# Substitutions in a minibinder against UPF0301 protein PM1869

The starting design is a 64-residue minibinder that rests its first helix against UPF0301 protein PM1869 from Pasteurella multocida.

Target sequence: MMELQDHFLIAMPQMEDDYFAHSVVYICEHNDQGTMGLVLNQPTDLSIAELCAKMNFMMKTDRTYGNDLVLAGGPVNIERGFILHTKTAQTFKHSYKVTDQLSLTTSADIIDTFGTAQAPEKYLVALGCASWTVNQLESEIANNDWLVVPANNRILFDVPYEDRWLEANLLLGIQHHNFAHQAGHC

Starting binder: QRPFGNMPVLSPSKDEILHVVQFANLLDDGKLDEEKLKKFTEEAEKFSPEFVKYFKEFVKEKLQ

The two are predicted to dock like this:
Amino acid sequence: MMELQDHFLIAMPQMEDDYFAHSVVYICEHNDQGTMGLVLNQPTDLSIAELCAKMNFMMKTDRTYGNDLVLAGGPVNIERGFILHTKTAQTFKHSYKVTDQLSLTTSADIIDTFGTAQAPEKYLVALGCASWTVNQLESEIANNDWLVVPANNRILFDVPYEDRWLEANLLLGIQHHNFAHQAGHC
Amino acid sequence: QRPFGNMPVLSPSKDEILHVVQFANLLDDGKLDEEKLKKFTEEAEKFSPEFVKYFKEFVKEKLQ
Repeated sequence: MMELQDHFLIAMPQMEDDYFAHSVVYICEHNDQGTMGLVLNQPTDLSIAELCAKMNFMMKTDRTYGNDLVLAGGPVNIERGFILHTKTAQTFKHSYKVTDQLSLTTSADIIDTFGTAQAPEKYLVALGCASWTVNQLESEIANNDWLVVPANNRILFDVPYEDRWLEANLLLGIQHHNFAHQAGHC
Repeated sequence: QRPFGNMPVLSPSKDEILHVVQFANLLDDGKLDEEKLKKFTEEAEKFSPEFVKYFKEFVKEKLQ
């Protein structure tokens, strides 16, 4: 089985699907039931602070919200929040461990930590997700719809939304160079 | 290469997003009554056709 969890999918420039054109997708879960990911470079005009205020979660503080935007994570379940975040001391009600350092949480209890010392060090908030049925993503990769590269936290959390597609392509170029250098000269 | 069967809402506005999120929250909290359902459904009609179709299918699915 191809291991795709914790990878970026980079939409090929000729991608015909309007939703996924020029997208970068982070794969949160990949198993024999299918694949789920979050589009990283389609921000909404809704800030995380604004979402929290409108949904009557905790009172807004100045400390940790910033002006980060909620991402349109994909066309499926656009009413559901998906929070990709760094490891925390507490566990959340509905949380899935993506890597040793990253978890995906879909329960509202994590939002109550925002603006407090208990918040994850880094996090992103998406509404909706992308989803593939069993073997569908593998078929799309085989048909050159997507390029695949191991993810990194800088592109996930630090690179501006509009730069993520290009930065993921550059990451792929760096890894190709390293592989060719290490693999020898034939 | 479309991972879903229904027409997606490609670029929902902030108001469309908040509309469906607020509806889902009321439903999850057990605070949705017939009057609120009617109001949310009627208010949804003012949004894009793609969102209206999405919202009506979402409501139908959740109330089954």

None of these binders has been made or assayed; all structures and binding effects are predictions.

Along binder helix 1, K14 pairs with target E50, while I17, L18, V20, V21 and A24 cover a largely nonpolar surface that includes target L46, M55, I78 and L127 alongside the acidic E79. Helix 3 brings binder Y54 and F58 to the target loop containing I78 and E79. The binder's N-terminal loop reaches target Y19, F20 and P75. Each variant is built from and compared with the reference, the best design up to that point.

## 1. V20S

Binder V20, in helix 1, lies against target I78 and E79. Replacing it with serine has a negative predicted effect, and no reliable pose emerges. A polar hydroxyl is probably a poor replacement for valine's methyl groups beside an isoleucine.

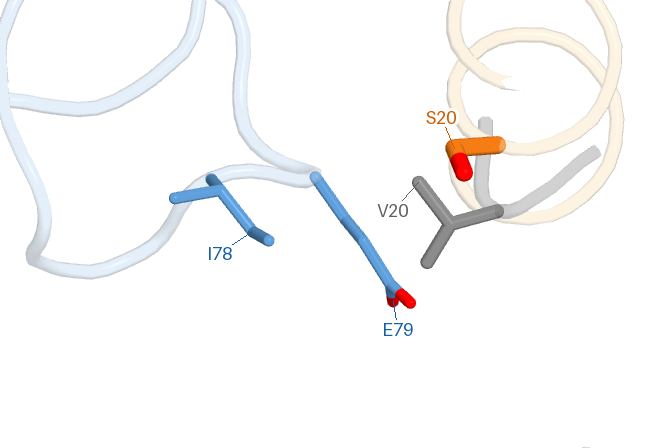
V20S beside target I78 and E79, with the old side chain gray, the new one orange and target residues blue. In every panel, a dashed line is a polar contact in that particular model; only those that persist from model to model count as bonds in the text.

## 2. R2F, P3E and L18M

In the binder loop, R2 grazes target D17, Q136 and E140, and P3 rests on target F20. Binder L18 contacts target L46 and K54. The predicted effect of the three substitutions is negative. The binder's placement becomes uncertain, and no single change can be blamed.

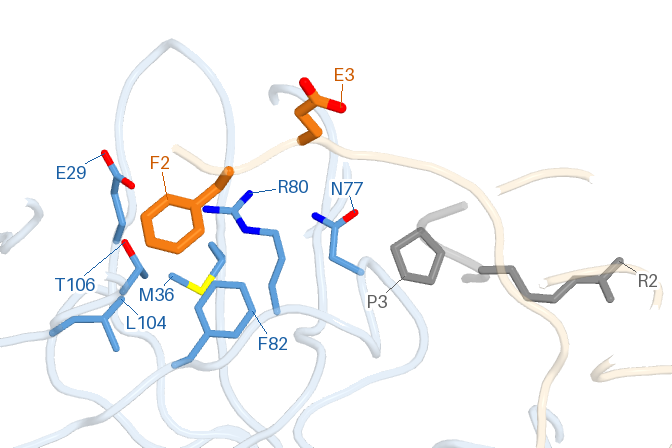
R2F and P3E laid onto the reference pose, with target residues including N77, R80 and F82.

## 3. Y54N

From helix 3, binder Y54 presses against target I78 and hydrogen-bonds to its backbone and to target E79. With asparagine here, the predicted effect is negative and the pose is unresolved. Asparagine can form hydrogen bonds, but likely lacks the reach and packing surface of tyrosine.

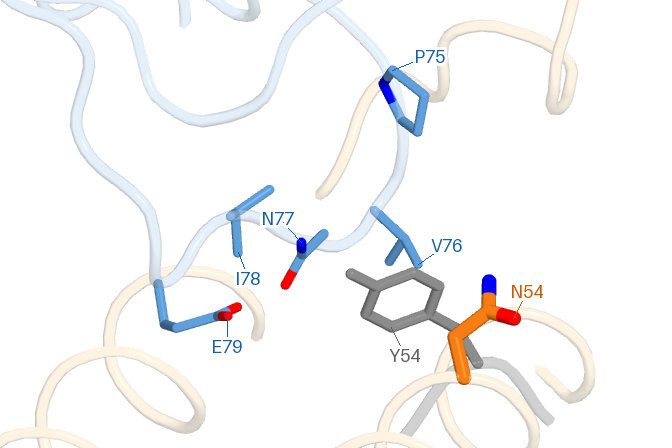
Y54N beside the target loop from P75 to E79.

## 4. I17Y

Binder I17, in helix 1, contacts only target T44. Tyrosine has a strongly positive predicted effect, and this variant becomes the reference.

Y17 keeps target T44 and adds target I78 and L127, while binder V9 replaces L10 against target Y19. The larger ring plausibly spans nonpolar surface that isoleucine leaves uncovered.

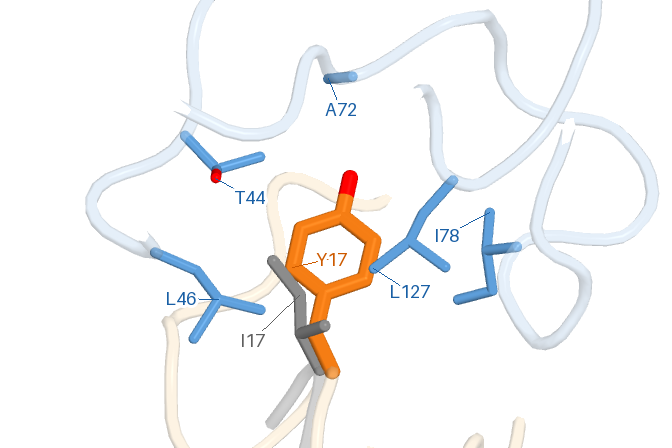
I17Y among target T44, L46, A72, I78 and L127.

## 5. R2D, P12D and Y54A

In the new reference, binder R2 rests on target D17 and binder P12 skims target I78. Binder Y54 contacts target I78 and hydrogen-bonds to target E79. Together the substitutions have a strongly negative predicted effect, leaving no dependable pose. Losing the ring and placing an acid near target D17 could both contribute, but their effects are not separated.

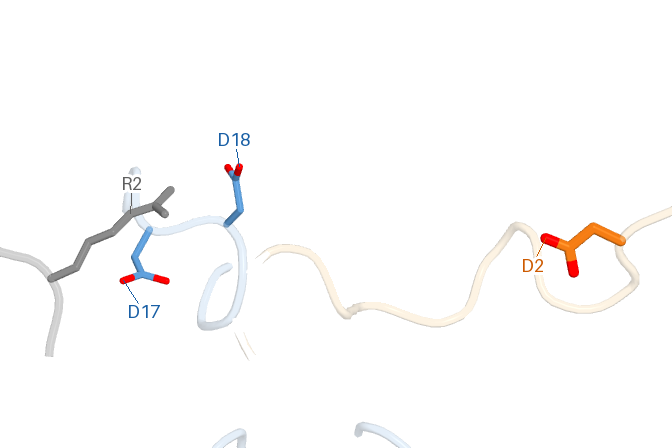
R2D laid onto the reference pose near target D17 and D18.

## 6. F4R, Q22M and F58L

Binder F4, in the loop, contacts target F20, P75, V76 and A130. In helix 1, Q22 hydrogen-bonds to the backbone of target K54, and in helix 3, F58 lies against target E79. The predicted effect is positive, so all three substitutions join I17Y in the reference.

R4 only brushes target V76, M22 lies across target K54 and M55, and L58 keeps the contact with target E79. Binder Y54 regains its hydrogen bond to the target I78 backbone. Flexible methionine may suit the greasy parts of its two neighbours, although the gain belongs to the set as a whole.

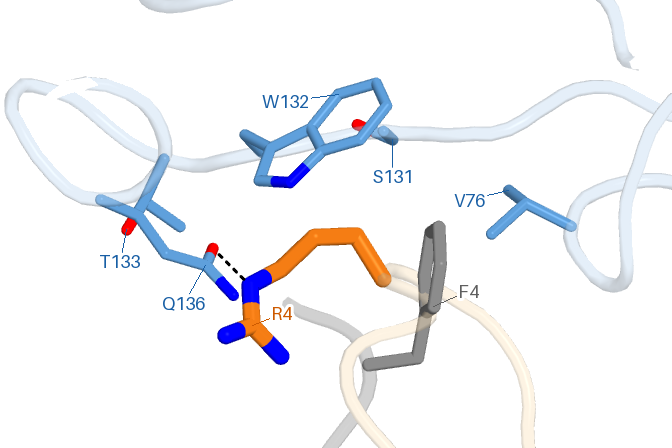
F4R, with the old binder laid onto the new pose, near target V76, S131, W132, T133 and Q136.

## 7. A24S

Binder A24, in helix 1, sits against target E79. Serine adds just one oxygen, yet its predicted effect is strongly negative. The binder cannot be placed reliably, perhaps because this site would bury the hydroxyl without a well-aligned partner.

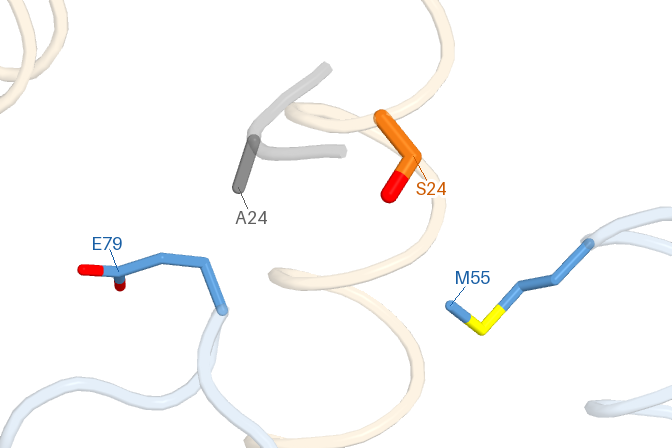
A24S laid onto the reference pose beside target M55 and E79.

## 8. R4F, P8R and V21I

Binder R4 lightly touches target V76, binder P8 has no consistent partner, and binder V21 contacts target E79 and L127. For this combination the predicted effect is strongly negative, with no settled pose. Crowding at position 21 or a reshaped loop might be responsible; the variant cannot distinguish them.

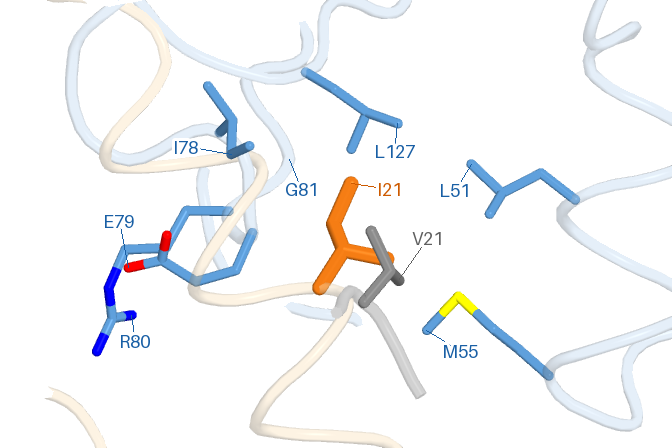
V21I laid onto the reference pose, with target residues including M55, E79 and L127.

## 9. V20A

Binder V20 still lies against target I78 and E79. Trimming it to alanine has an essentially neutral predicted effect, and the reference keeps valine.

A20 touches only target E79, but binder P12, Y17 and F51 pick up contacts with target I78. Binder M22 loses target K54. Neighbours seem to compensate for the missing methyl groups. Given the earlier serine result, nonpolar character may matter more here than bulk.

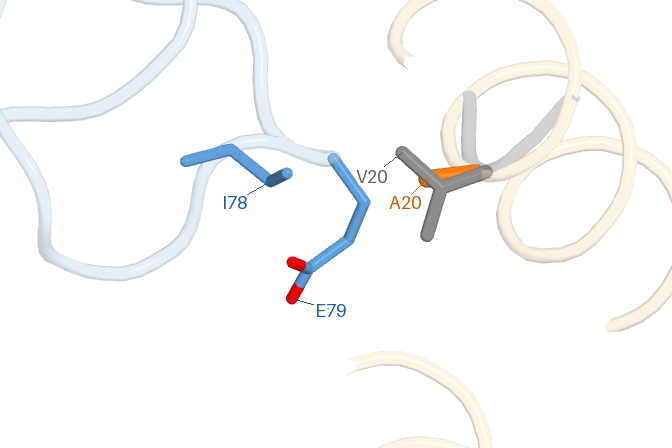
V20A beside target I78 and E79.

## 10. V20H

Histidine now replaces the same valine beside target I78 and E79. The predicted effect is strongly negative, and no convincing pose remains. The ring is both larger and more polar, so the result fits a site that prefers small aliphatic groups.

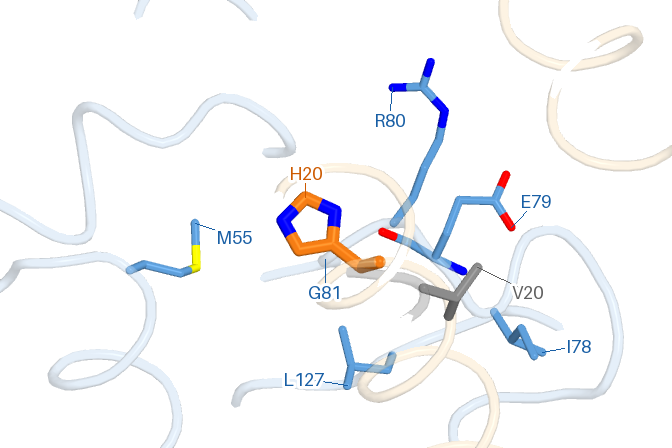
V20H laid onto the reference pose, with target residues including I78, E79 and R80.

## 11. K14F

Binder K14, in helix 1, runs along target D45 and L46 and forms a salt bridge with target E50. Phenylalanine produces a strongly negative predicted effect. Of those partners, only L46 remains. The ring apparently replaces some of lysine's hydrocarbon packing but offers nothing to the two acids.

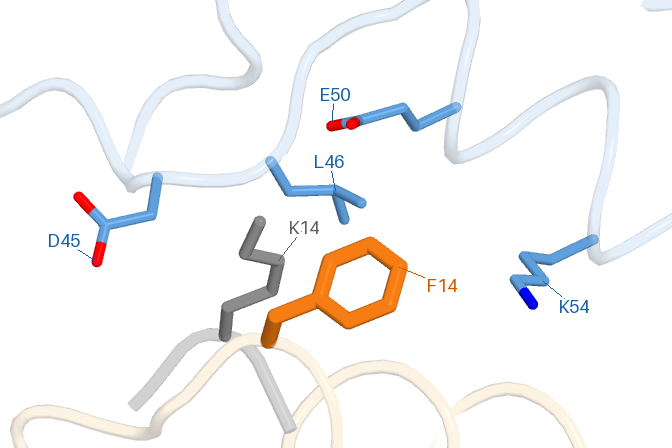
K14F beside target D45, L46, E50 and K54.

## 12. K14Y

This variant puts tyrosine in place of the lysine that contacts target D45, L46 and E50. Its predicted effect is negative. Y14 retains target D45 and L46, and binder P12 gains target I78, but the salt bridge is gone. The retained packing may explain why tyrosine costs less than phenylalanine, while both results suggest that the charge matters.

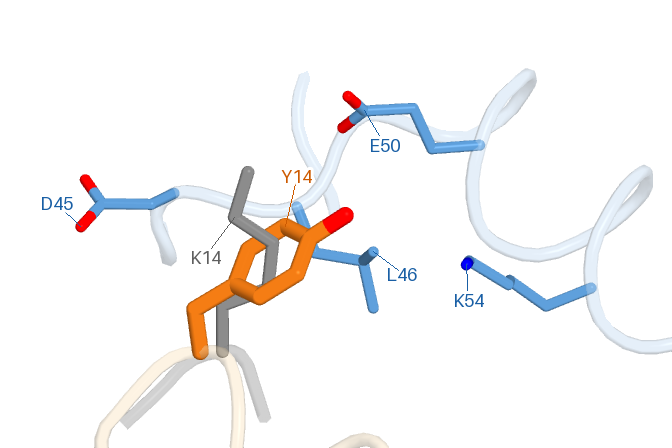
K14Y beside target D45, L46, E50 and K54.

## 13. V21L

Binder V21 nestles against target E79 and L127. The predicted effect of leucine is strongly negative, and the pose becomes uncertain. Both residues are hydrophobic, so the likely cause is shape: leucine is longer and branches farther from the backbone.

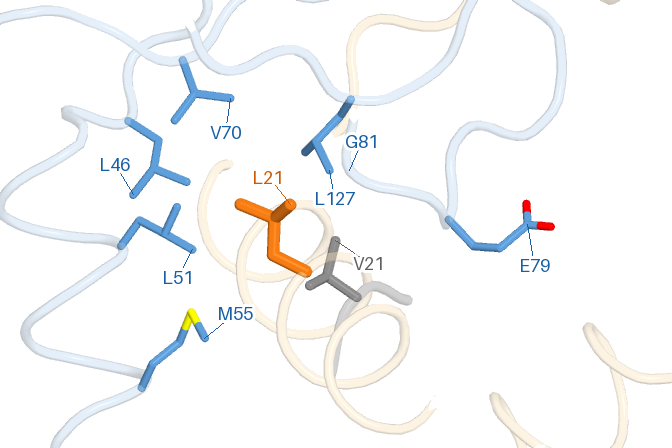
V21L among target residues including L51, M55, E79 and L127.

## 14. K14M, Y17K and V20I

Along helix 1, K14 pairs with target E50, Y17 covers target T44 and L127, and V20 meets target I78 and E79. Changing all three gives a strongly negative predicted effect and no trustworthy pose. Removing the charge beside an acid and introducing one on nonpolar surface are both plausible costs, though neither is isolated.

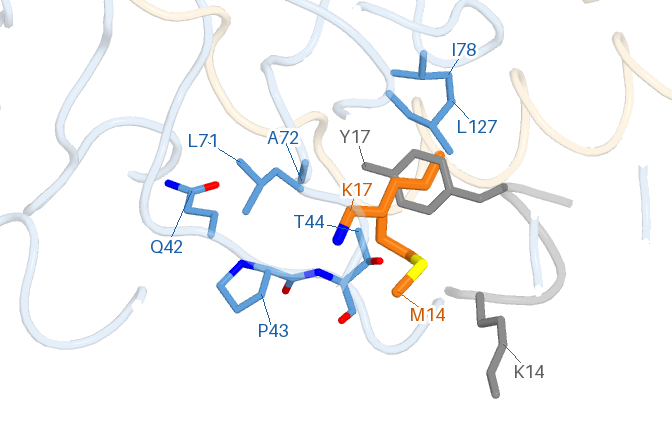
Y17K and K14M laid onto the reference pose, with target residues including T44, I78 and L127.

## 15. R4V

Binder R4 makes only glancing contact with target V76. With valine, the predicted effect is strongly negative and the binder has no well-defined placement. The arginine's sparse contacts do not explain so large a change.

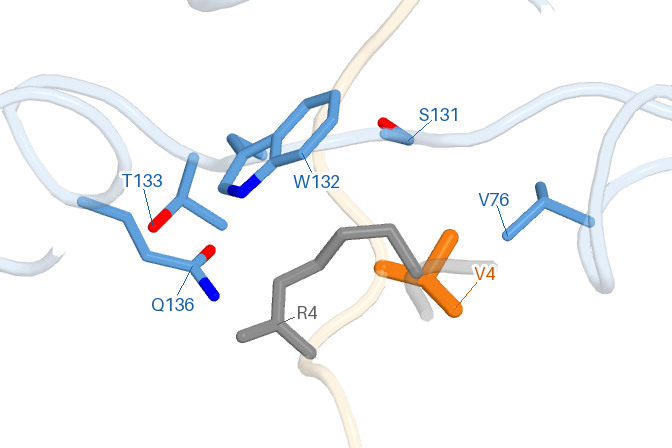
R4V near target V76, S131, W132, T133 and Q136.

## 16. R4Y, L18V and V20H

Binder R4 skims target V76, binder L18 rests on target L46 and K54, and binder V20 contacts target I78 and E79. The combined predicted effect is strongly negative, again without a reliable pose. V20H is damaging alone and could be enough to explain this, so little follows about the other two substitutions.

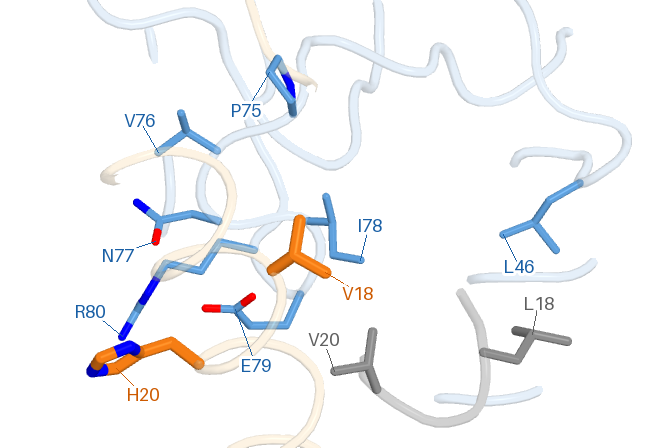
L18V and V20H laid onto the reference pose, with target residues including L46, I78 and E79.

## What the target wants from a binder

The best design is variant 6, carrying F4R, I17Y, Q22M and F58L. Their combined predicted effect relative to the start is strongly positive, and the interface is modelled with confidence.

Final binder: QRPRGNMPVLSPSKDEYLHVVMFANLLDDGKLDEEKLKKFTEEAEKFSPEFVKYFKELVKEKLQ

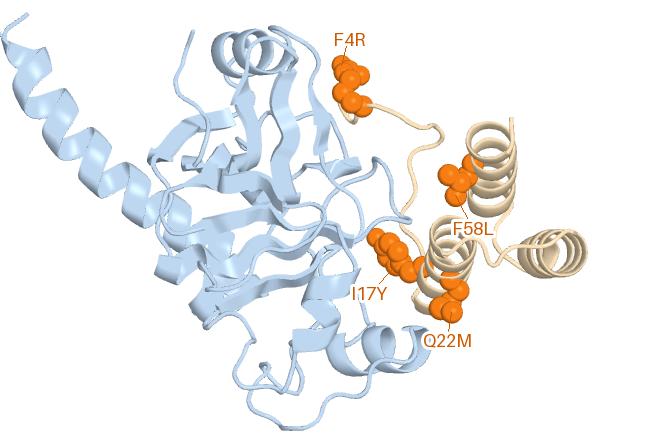
The final complex, with the target pale blue, the binder pale orange and side chains that differ from the start as orange spheres.

The predictions favor an interface carried by binder helix 1. Tyrosine at 17, over target T44 and L127, gives the clearest gain, and lysine at 14 supplies a positive partner for target E50. Beside target I78 and E79, small nonpolar binder residues are preferred: valine or alanine at 20, valine at 21 and alanine at 24. From helix 3, Y54 offers that same target loop both a ring and hydrogen bonds.

Binder L18, M22 and L58 add nonpolar contacts, although none is examined alone. At binder position 4, arginine is favored over valine for reasons that remain unclear.

On the binder, the predictions argue against polar residues at 20 or 24, leucine at 21, an aromatic ring in place of K14, and a short side chain in place of Y54.